The target is a nuclear transport factor 2 family protein from Streptomyces inhibens: MAVDIDQFVDRYIAVWNEPDPVARRRRIAEVWAADAVELTPEARYQGLEALEERVTSAHNQLVRDGGHLFRSAGDATAHHGAVSFTTHMIPAAGGAIAWTGRTFATLDEDRRIRYEYQFTVDLTKAPA

The starting binder is a nanobody of 124 residues: QVQLVESGGGLVQAGGSLRLSCAASRRAFGPLNMAWFRQAPGKEREFVAKIDFSGSSTTYGDSVKGRFTISRDNAEYLVYLQMDSLKPEDTAVYYCAADAVLDVRRPGEEYNYWGQGTQVTVSS

The two are predicted to dock like this:
């Protein structure tokens, strides 16, 4: 329970925004367990090599070339070795949120992600 | 599995108009870049139009530029192709395609997902 969850989310977000491929690989290994599994609505990524490919593809298209940044919504919660938080993708020049994702993840004993579910939040159906 | 569903195809006279729609079967996708392609019998698939996930960037194939307009309604997860001034040469099966930007593309593929296509037939 002494995990600083806001710092964990900051490290997670930093991975997606990292422009240097060598630093990006290092950050991925600090956030995900070596045998981690990330589940998106359409795909399963297992292990650090698959995760590096996923993160790199998203970074290159959305951040490097697309002019966006990922940012924490500041809503992280955690209990029983699980963490839940929301990420926004915003234009780096400013403007409306372009995408929102919700993450549920379980952590190993070293506080790295073991299993991660990534959901896309429908911005048109936010609660009243 | 995510599905793209095209609609709006049919038979139309030359000079006429049609509007094609493409709907994602689930809104659980991340950002999608969307495109339309077409294929006439005996010909290779031809790029028609594309629109990025924000709707701010569009690109058209030379054969349709000025006559076709791609647009999107992100609130409804819909992409449209407005086809005006149709010619017999526009006769083809039209396919909607999507690039789920947060997912890794298969080697050699620009788009992760494809619809089954809708027939457009332009009579002279």
């Amino acid at each position: 329970m002494a995990v600083d969850i806001d710092q964990f989310v900051d490290r997670y977000i930093a991975v997606w925004n990292e422009p240097d491929p060598v630093a990006r690989r290092r950050r991925i290994a600090e956030v995900w367990a070596a045998d981690a599994v990330e589940l998106t609505p359409e795909a399963r990524y297992q292990g650090l090599e698959a995760l590096e490919e996923r993160v790199t593809s998203a970074h290159n298209q959305l951040v490097r070339d697309g002019g966006h940044l990922f940012r924490s919504a500041g809503d992280a919660t955690a209990h029983h070795g699980a963490v839940s938080f929301t990420t926004h993708m915003i234009p780096a020049a400013g403007g409306a949120i372009a995408w929102t994702g919700r993450t549920f993840a379980t952590l190993d004993e070293d506080r790295r992600i073991r299993y991660e579910y990534q959901f896309t939040v429908d911005l048109t159906k936010a609660p009243a | 599995q995510v599905q793209l569903v095209e609609s709006g195809g049919g038979l139309v006279q030359a000079g006429g108009s049609l509007r094609l729609s493409c709907a994602a079967s689930r809104r659980a996708f991340g950002p999608l870049n969307m495109a339309w392609f077409r294929q006439a019998p005996g010909k290779e698939r031809e790029f028609v139009a594309k629109i990025d996930f924000s709707g701010s960037s569009t690109t058209y194939g030379d054969s349709v530029k000025g006559r076709f307009t791609i647009s999107r309604d992100n609130a409804e997860y819909l992409v449209y192709l407005q086809m005006d001034s149709l010619k017999p040469e526009d006769t083809a099966v039209y396919y909607c395609a999507a690039d789920a930007v947060l997912d890794v593309r298969r080697p050699g593929e620009e788009y992760n997902y494809w619809g089954q296509g809708t027939q457009v037939t332009v009579s002279s």

The site spans target strands (T40, Y45, M89, W99, T120), helical residues (E53, R54, Q61, L62) and loops (E42, D122). The nanobody's CDR1 loop lies against target W99 and T120, CDR2 reaches L62 and M89, and CDR3 meets E42, Y45 and the helical residues.

Numbering is sequential along each chain, not an antibody scheme, and every mutation is in the binder. All structures and binding effects here come from computation rather than experiment.

## Variant 1: positions 31, 102 and 104

P31→I + L102→G + V104→I alters three nonpolar contacts. P31 rests on target W99, L102 on target L62 and W99, and V104 on target Y45, E53 and R54. Predicted binding is greatly reduced, and the starting design remains the running best. No reliable bound structure emerges. Stripping away the leucine side chain is a plausible cause, though either isoleucine could contribute.

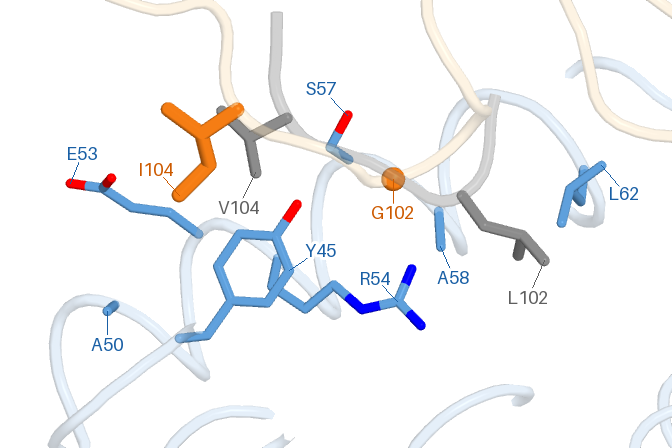
V104→I and L102→G near target Y45, R54 and L62, with old side chains gray, new ones orange and target residues blue. Dashes in these pictures mark polar contacts in a single prediction; the text counts only contacts that most of the models share.

## Variant 2: positions 28, 53 and 113

In A28→V + F53→Y + Y113→W, the alanine grazes target P41, the phenylalanine lies against target L62, H68 and M89, and the tyrosine meets target E42. Predicted binding is essentially unchanged, so nothing is kept. Y53 hydrogen-bonds to target H68 but leaves M89, perhaps an even trade. W113 still covers target E42, and V28 finds no lasting partner.

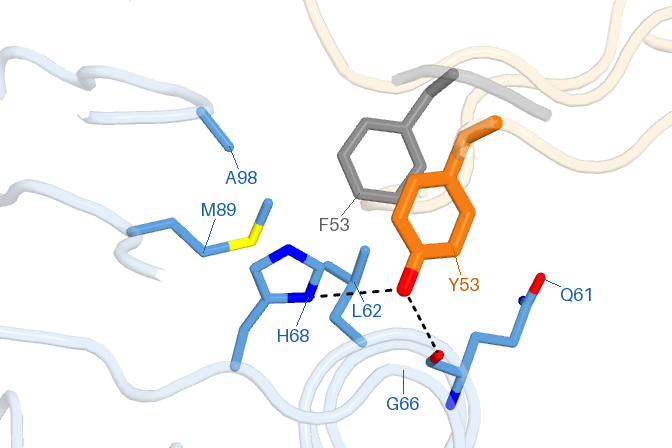
F53→Y beside target L62, H68 and M89.

## Variant 3: positions 31 and 54

P31→V + S54→L replaces the proline on target W99 and a serine with no stable contact. The pair is predicted to stabilize the complex and becomes the running best. V31 touches both target M89 and W99, while L54 reaches target G66. The added nonpolar contact may outweigh losses elsewhere, including the salt bridge from binder D103 to target R54.

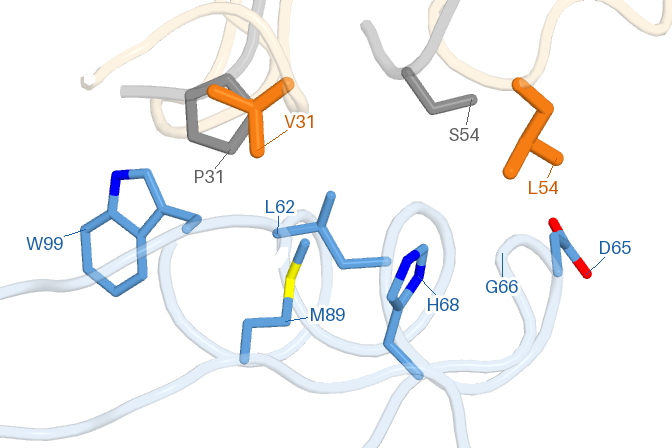
P31→V and S54→L with target G66, M89 and W99.

## Variant 4: positions 103 and 113

D103→Y + Y113→R changes two hydrogen-bonding residues: D103 bonds to target T40 and Y45, and Y113 to target E42. By the model, this variant is far less likely to bind, and it is dropped. Its placement is uncertain, but a bulky ring probably fits poorly where a short carboxylate sits between hydroxyl groups. The arginine may also be responsible.

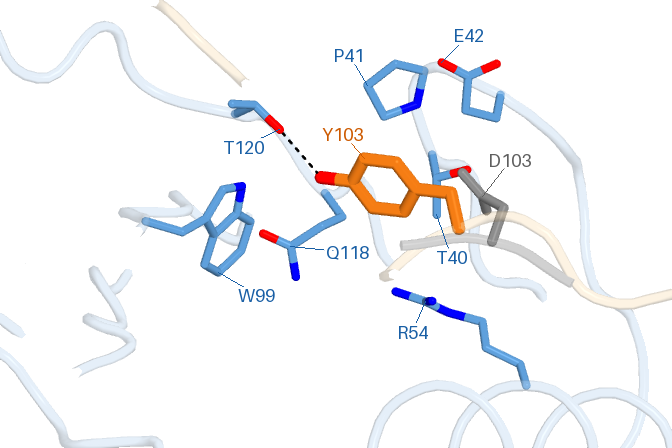
D103→Y among target T40, E42, R54 and W99.

## Variant 5: positions 100, 105 and 112

A100→S + R105→P + N112→Y acts on loosely engaged CDR3 residues. A100 has no regular partner, and the other two only brush target E42. Predicted binding is improved, and all three carry forward. S100 makes a backbone hydrogen bond to target E42. Y112 lies over target P41 and E42 and bonds to the P41 backbone, while P105 just reaches target S57. A closer grip on the target's P41–E42 loop may explain the gain.

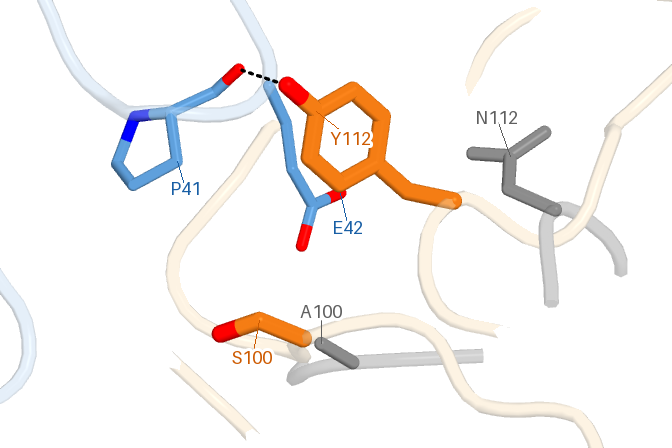
N112→Y and A100→S beside target P41 and E42.

## Variant 6: positions 33 and 53

N33→D + F53→V changes an asparagine without sustained contact and a ring now resting on target Q61 and L62. The model makes this design more likely to bind, so it becomes the running best. D33 remains unengaged, V53 only skims the ring's former partners, and binder L54 gains contact with target D65. These contacts do not clearly explain the improvement.

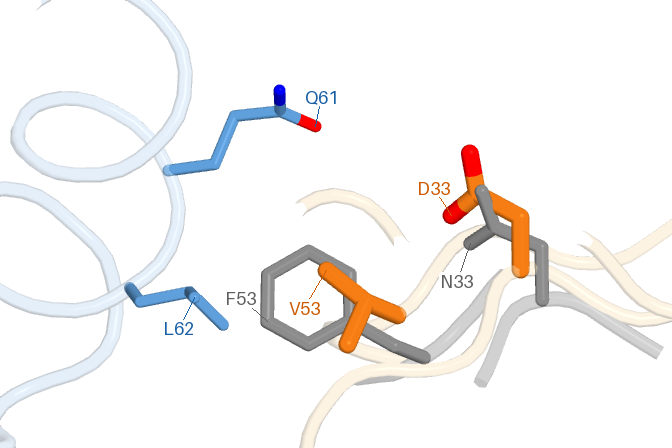
F53→V and N33→D with target Q61 and L62.

## Variant 7: positions 26 and 100

R26→H + S100→K replaces an arginine lightly touching target I97 and A98, and the serine with a backbone bond to target E42. The pair is predicted to destabilize the complex severely and is discarded. The model cannot place it with confidence. Lysine may be too long for position 100 despite the nearby acid, but the histidine's effect cannot be separated.

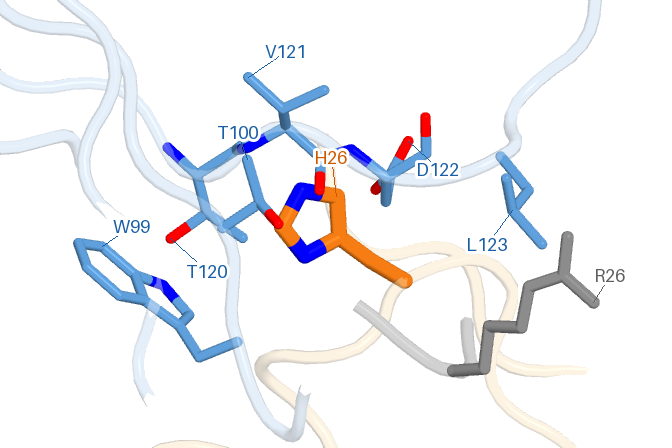
R26→H overlaid on the earlier design's pose, near target W99, T100 and D122.

## Variant 8: positions 31 and 100

V31→I + S100→A enlarges the valine nestled against target L62, M89 and W99, and restores alanine beside target E42. Predicted binding falls sharply, leaving the running best as it is. There is no dependable structure to inspect. Earlier designs accommodate A100, whereas both variants carrying I31 fare badly, which suggests that isoleucine's extra carbon crowds this spot.

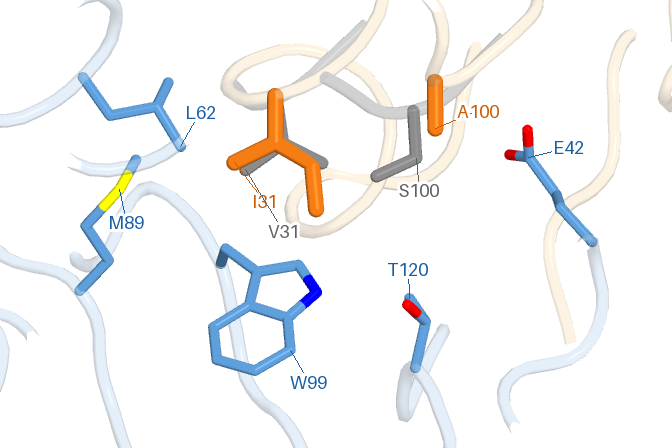
V31→I and S100→A laid onto the earlier design's pose, with target E42, L62, M89 and W99.

## Variant 9: positions 99 and 113

D99→S + Y113→F concerns two neighbors of target E42: D99 puts a like charge near it, and Y113 leans on it. Predicted binding stays about level, and neither mutation is retained. S99 hydrogen-bonds to the glutamate, and F113 preserves the ring contact. The tyrosine hydroxyl seems dispensable, and replacing a repulsion with a hydrogen bond brings no evident net gain in this pairing.

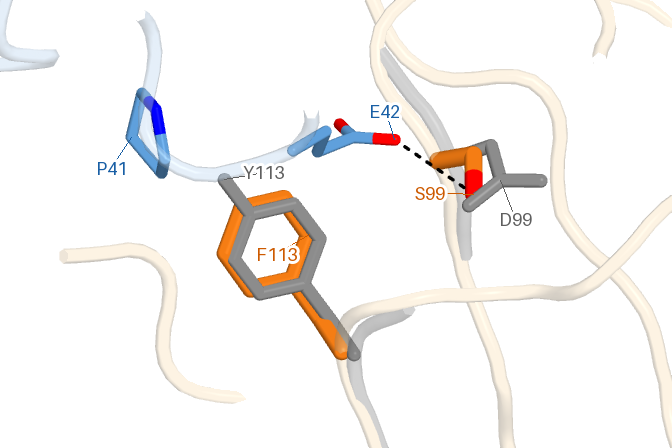
Y113→F and D99→S next to target P41 and E42.

## Variant 10: positions 100 and 113

S100→G + Y113→K changes the serine bonded to target E42 and the ring lying against it. The result is much less likely to bind, by the model, and is set aside without a trustworthy pose. Glycine may loosen CDR3. Position 113 may also prefer a ring to a positive charge, since variants with tryptophan or phenylalanine hold level while those with arginine or lysine do not.

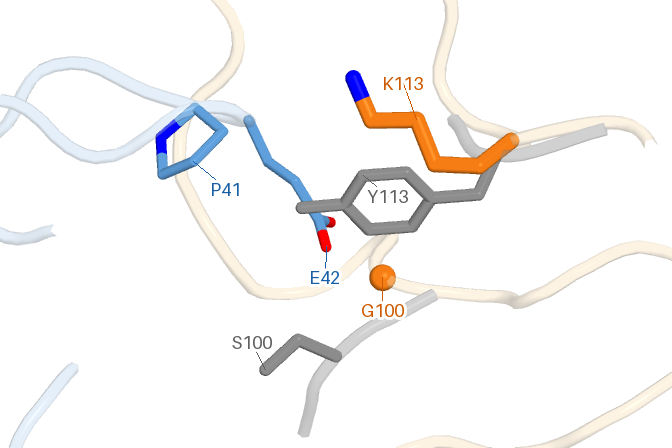
Y113→K and S100→G superimposed on the earlier design's pose, beside target P41 and E42.

## Variant 11: positions 30, 54 and 106

In G30→S + L54→G + R106→T, G30 shares a backbone-to-backbone hydrogen bond with target A98, L54 contacts target D65, and R106 grazes target E42. A large destabilization is predicted, so the running best stands. S30 still bonds to target A98, but G54 and T106 lack steady contacts. Binder R27 also loses contact with target I97 and its bonds to target T100, hinting that a side chain at position 30 displaces CDR1.

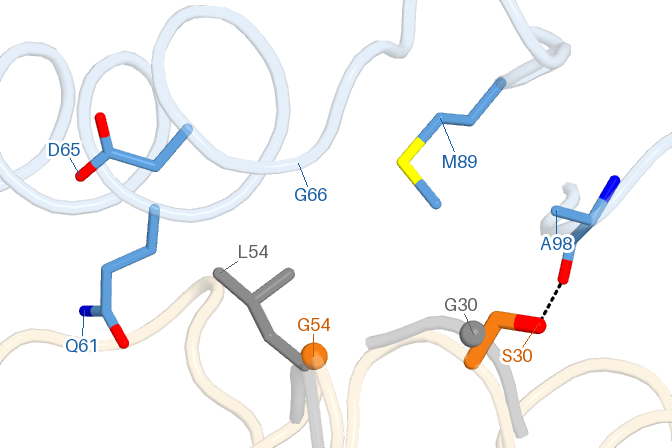
G30→S and L54→G with target D65, G66 and A98.

## Variant 12: positions 99 and 109

D99→K + E109→D reverses the charge near target E42 and shortens an acid that has no consistent target contact. Predicted binding is improved, and both mutations join the running best. K99 touches target E42 only lightly, and D109 stays unengaged. Electrostatic attraction is a reasonable explanation, since the variant with neutral S99 shows no gain, although a contribution from D109 remains possible.

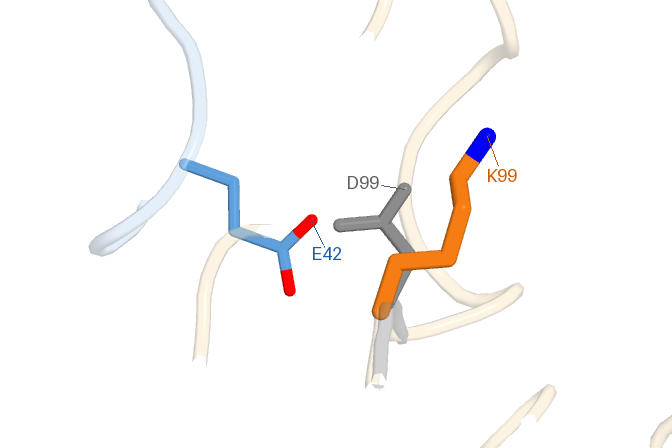
D99→K beside target E42.

## Variant 13: positions 101 and 103

V101→Y + D103→N enlarges the valine on target Q61 and L62 and neutralizes the aspartate bonded to target T40 and Y45. This is predicted to destabilize the complex greatly and is not kept. No convincing bound arrangement appears. Tyrosine may crowd the helix, or asparagine may accept those hydrogen bonds less well, even though it removes a like charge near target E42.

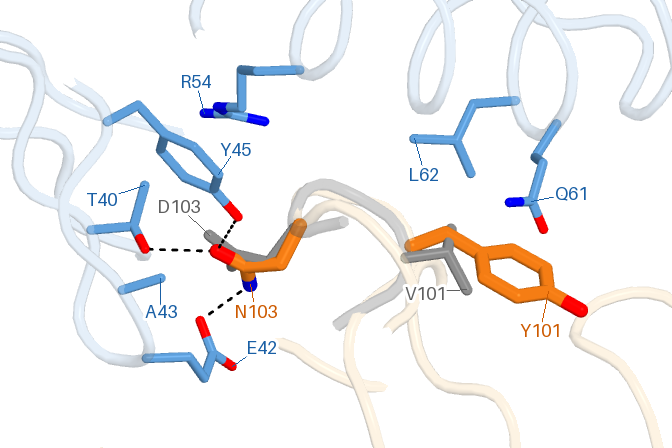
D103→N and V101→Y with target T40, Y45, Q61 and L62.

## Variant 14: positions 28 and 31

A28→T + V31→S adds hydroxyls to CDR1, where A28 skims target A98, W99 and T120, and V31 sits against target L62, M89 and W99. Predicted binding is much reduced, and the variant is dropped. T28 remains peripheral, S31 keeps only target W99, and binder S100 loses its bond to target E42. Serine is probably too small and polar for this hydrophobic patch, and new contacts at binder D103 do not compensate.

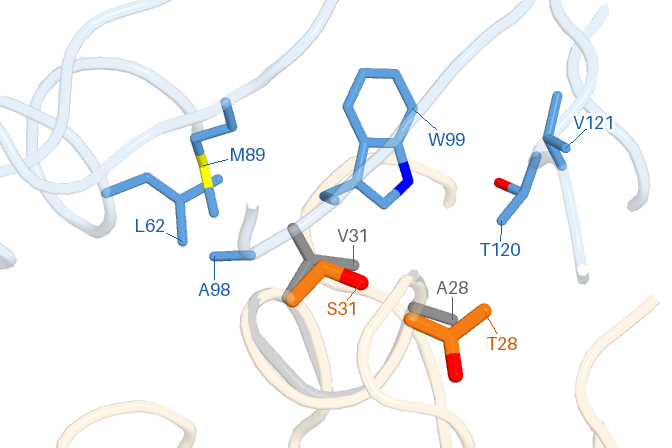
V31→S and A28→T near target L62, M89, W99 and T120.

## Variant 15: positions 104 and 106

V104→H + R106→N replaces a valine that contacts target Y45, E53 and R54, with a backbone bond to Y45, and an arginine brushing target A43. By the model, the variant is less likely to bind, so it is left behind. H104 scarcely reaches target Y45, N106 has no stable partner, and binder D103 loses its hold on that tyrosine. A compact branched side chain seems to seat this stretch better.

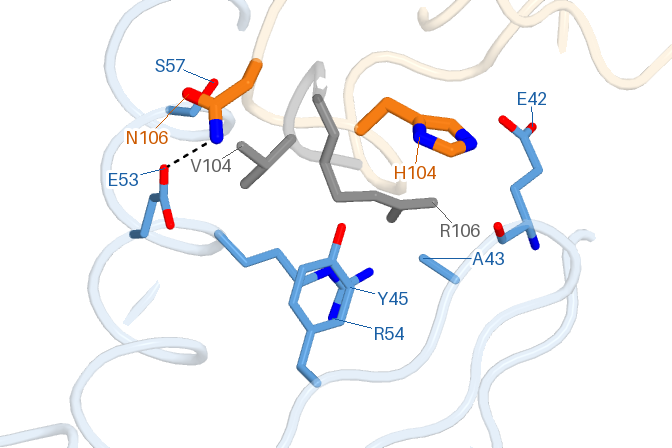
V104→H and R106→N with target A43, Y45, E53 and R54.

## Variant 16: positions 27, 102 and 112

R27→I + L102→D + Y112→F affects three areas. R27 lies along target I97, T100 and L123 and hydrogen-bonds to T100. L102 meets target L62, F70 and W99, and Y112 bonds to the target P41 backbone. Predicted binding drops steeply, and none is retained. No pose is reliable, but burying a carboxylate among hydrophobic residues is likely costly, as may be losing the other two side chains' hydrogen bonds.

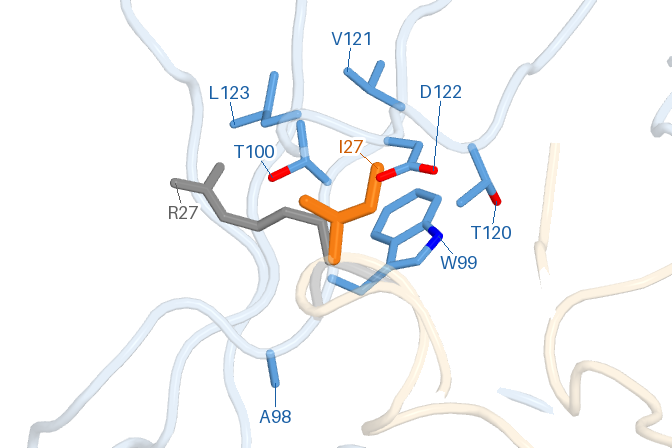
R27→I placed on the earlier design's pose, near target T100, V121 and L123.

## Variant 17: positions 27 and 102

R27→S + L102→W shrinks the arginine bonded to target T100 and enlarges the leucine against target L62, F70 and W99. The complex is predicted to be strongly destabilized, and the running best holds. W102 additionally reaches target W16 and A58. S27 bonds to the target V121 backbone but loses the arginine's contacts, while binder V2 and S25 release target T120 and D122. Weaker CDR1 anchoring, crowding by tryptophan, or both could be responsible.

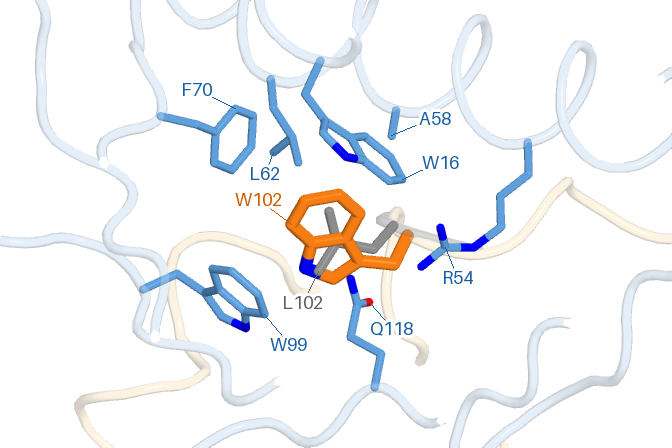
L102→W among target W16, A58, L62, F70 and W99.

## The overall best design

The best design carries P31→V + N33→D + F53→V + S54→L + D99→K + A100→S + R105→P + E109→D + N112→Y. Its interface is confidently modelled, and its predicted binding is greatly improved over the start.

Its sequence is: QVQLVESGGGLVQAGGSLRLSCAASRRAFGVLDMAWFRQAPGKEREFVAKIDVLGSSTTYGDSVKGRFTISRDNAEYLVYLQMDSLKPEDTAVYYCAAKSVLDVPRPGDEYYYWGQGTQVTVSS

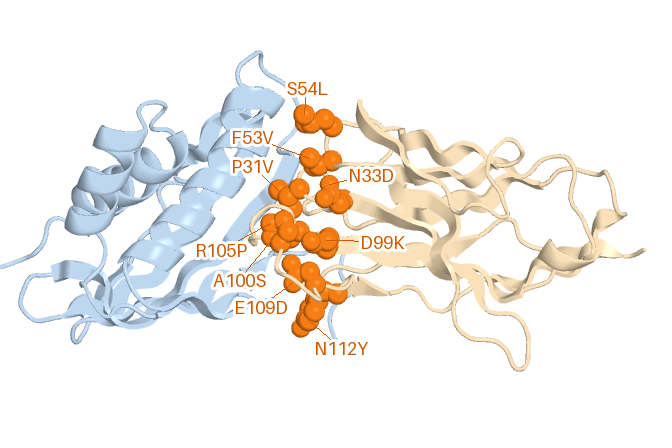
The whole final complex, with the target pale blue, the binder pale orange and side chains that differ from the start as orange spheres.

The predictions favor medium-sized aliphatic side chains on the target's hydrophobic patch: binder V31 against L62, M89 and W99, binder L102 against L62, F70 and W99, and binder V101 against Q61 and L62. Beside these, they favor a short acid at binder position 103 to bond with target T40 and Y45, and a compact valine at 104.

Around target P41 and E42, the preferred binder combination is lysine at 99, serine at 100, tyrosine at 112 and an aromatic ring at 113. In CDR1, R27 and G30 pair with the backbone of target T100 and A98, while L54 in CDR2 rests on target D65.

The predictions argue against isoleucine or serine at 31, glycine, aspartate or tryptophan at 102, rings at 101, 103 or 104, and positive charge at 113. Because every variant combines mutations, each of these preferences is an inference. Together they suggest that matching side-chain size and polarity to each patch matters more than adding contacts.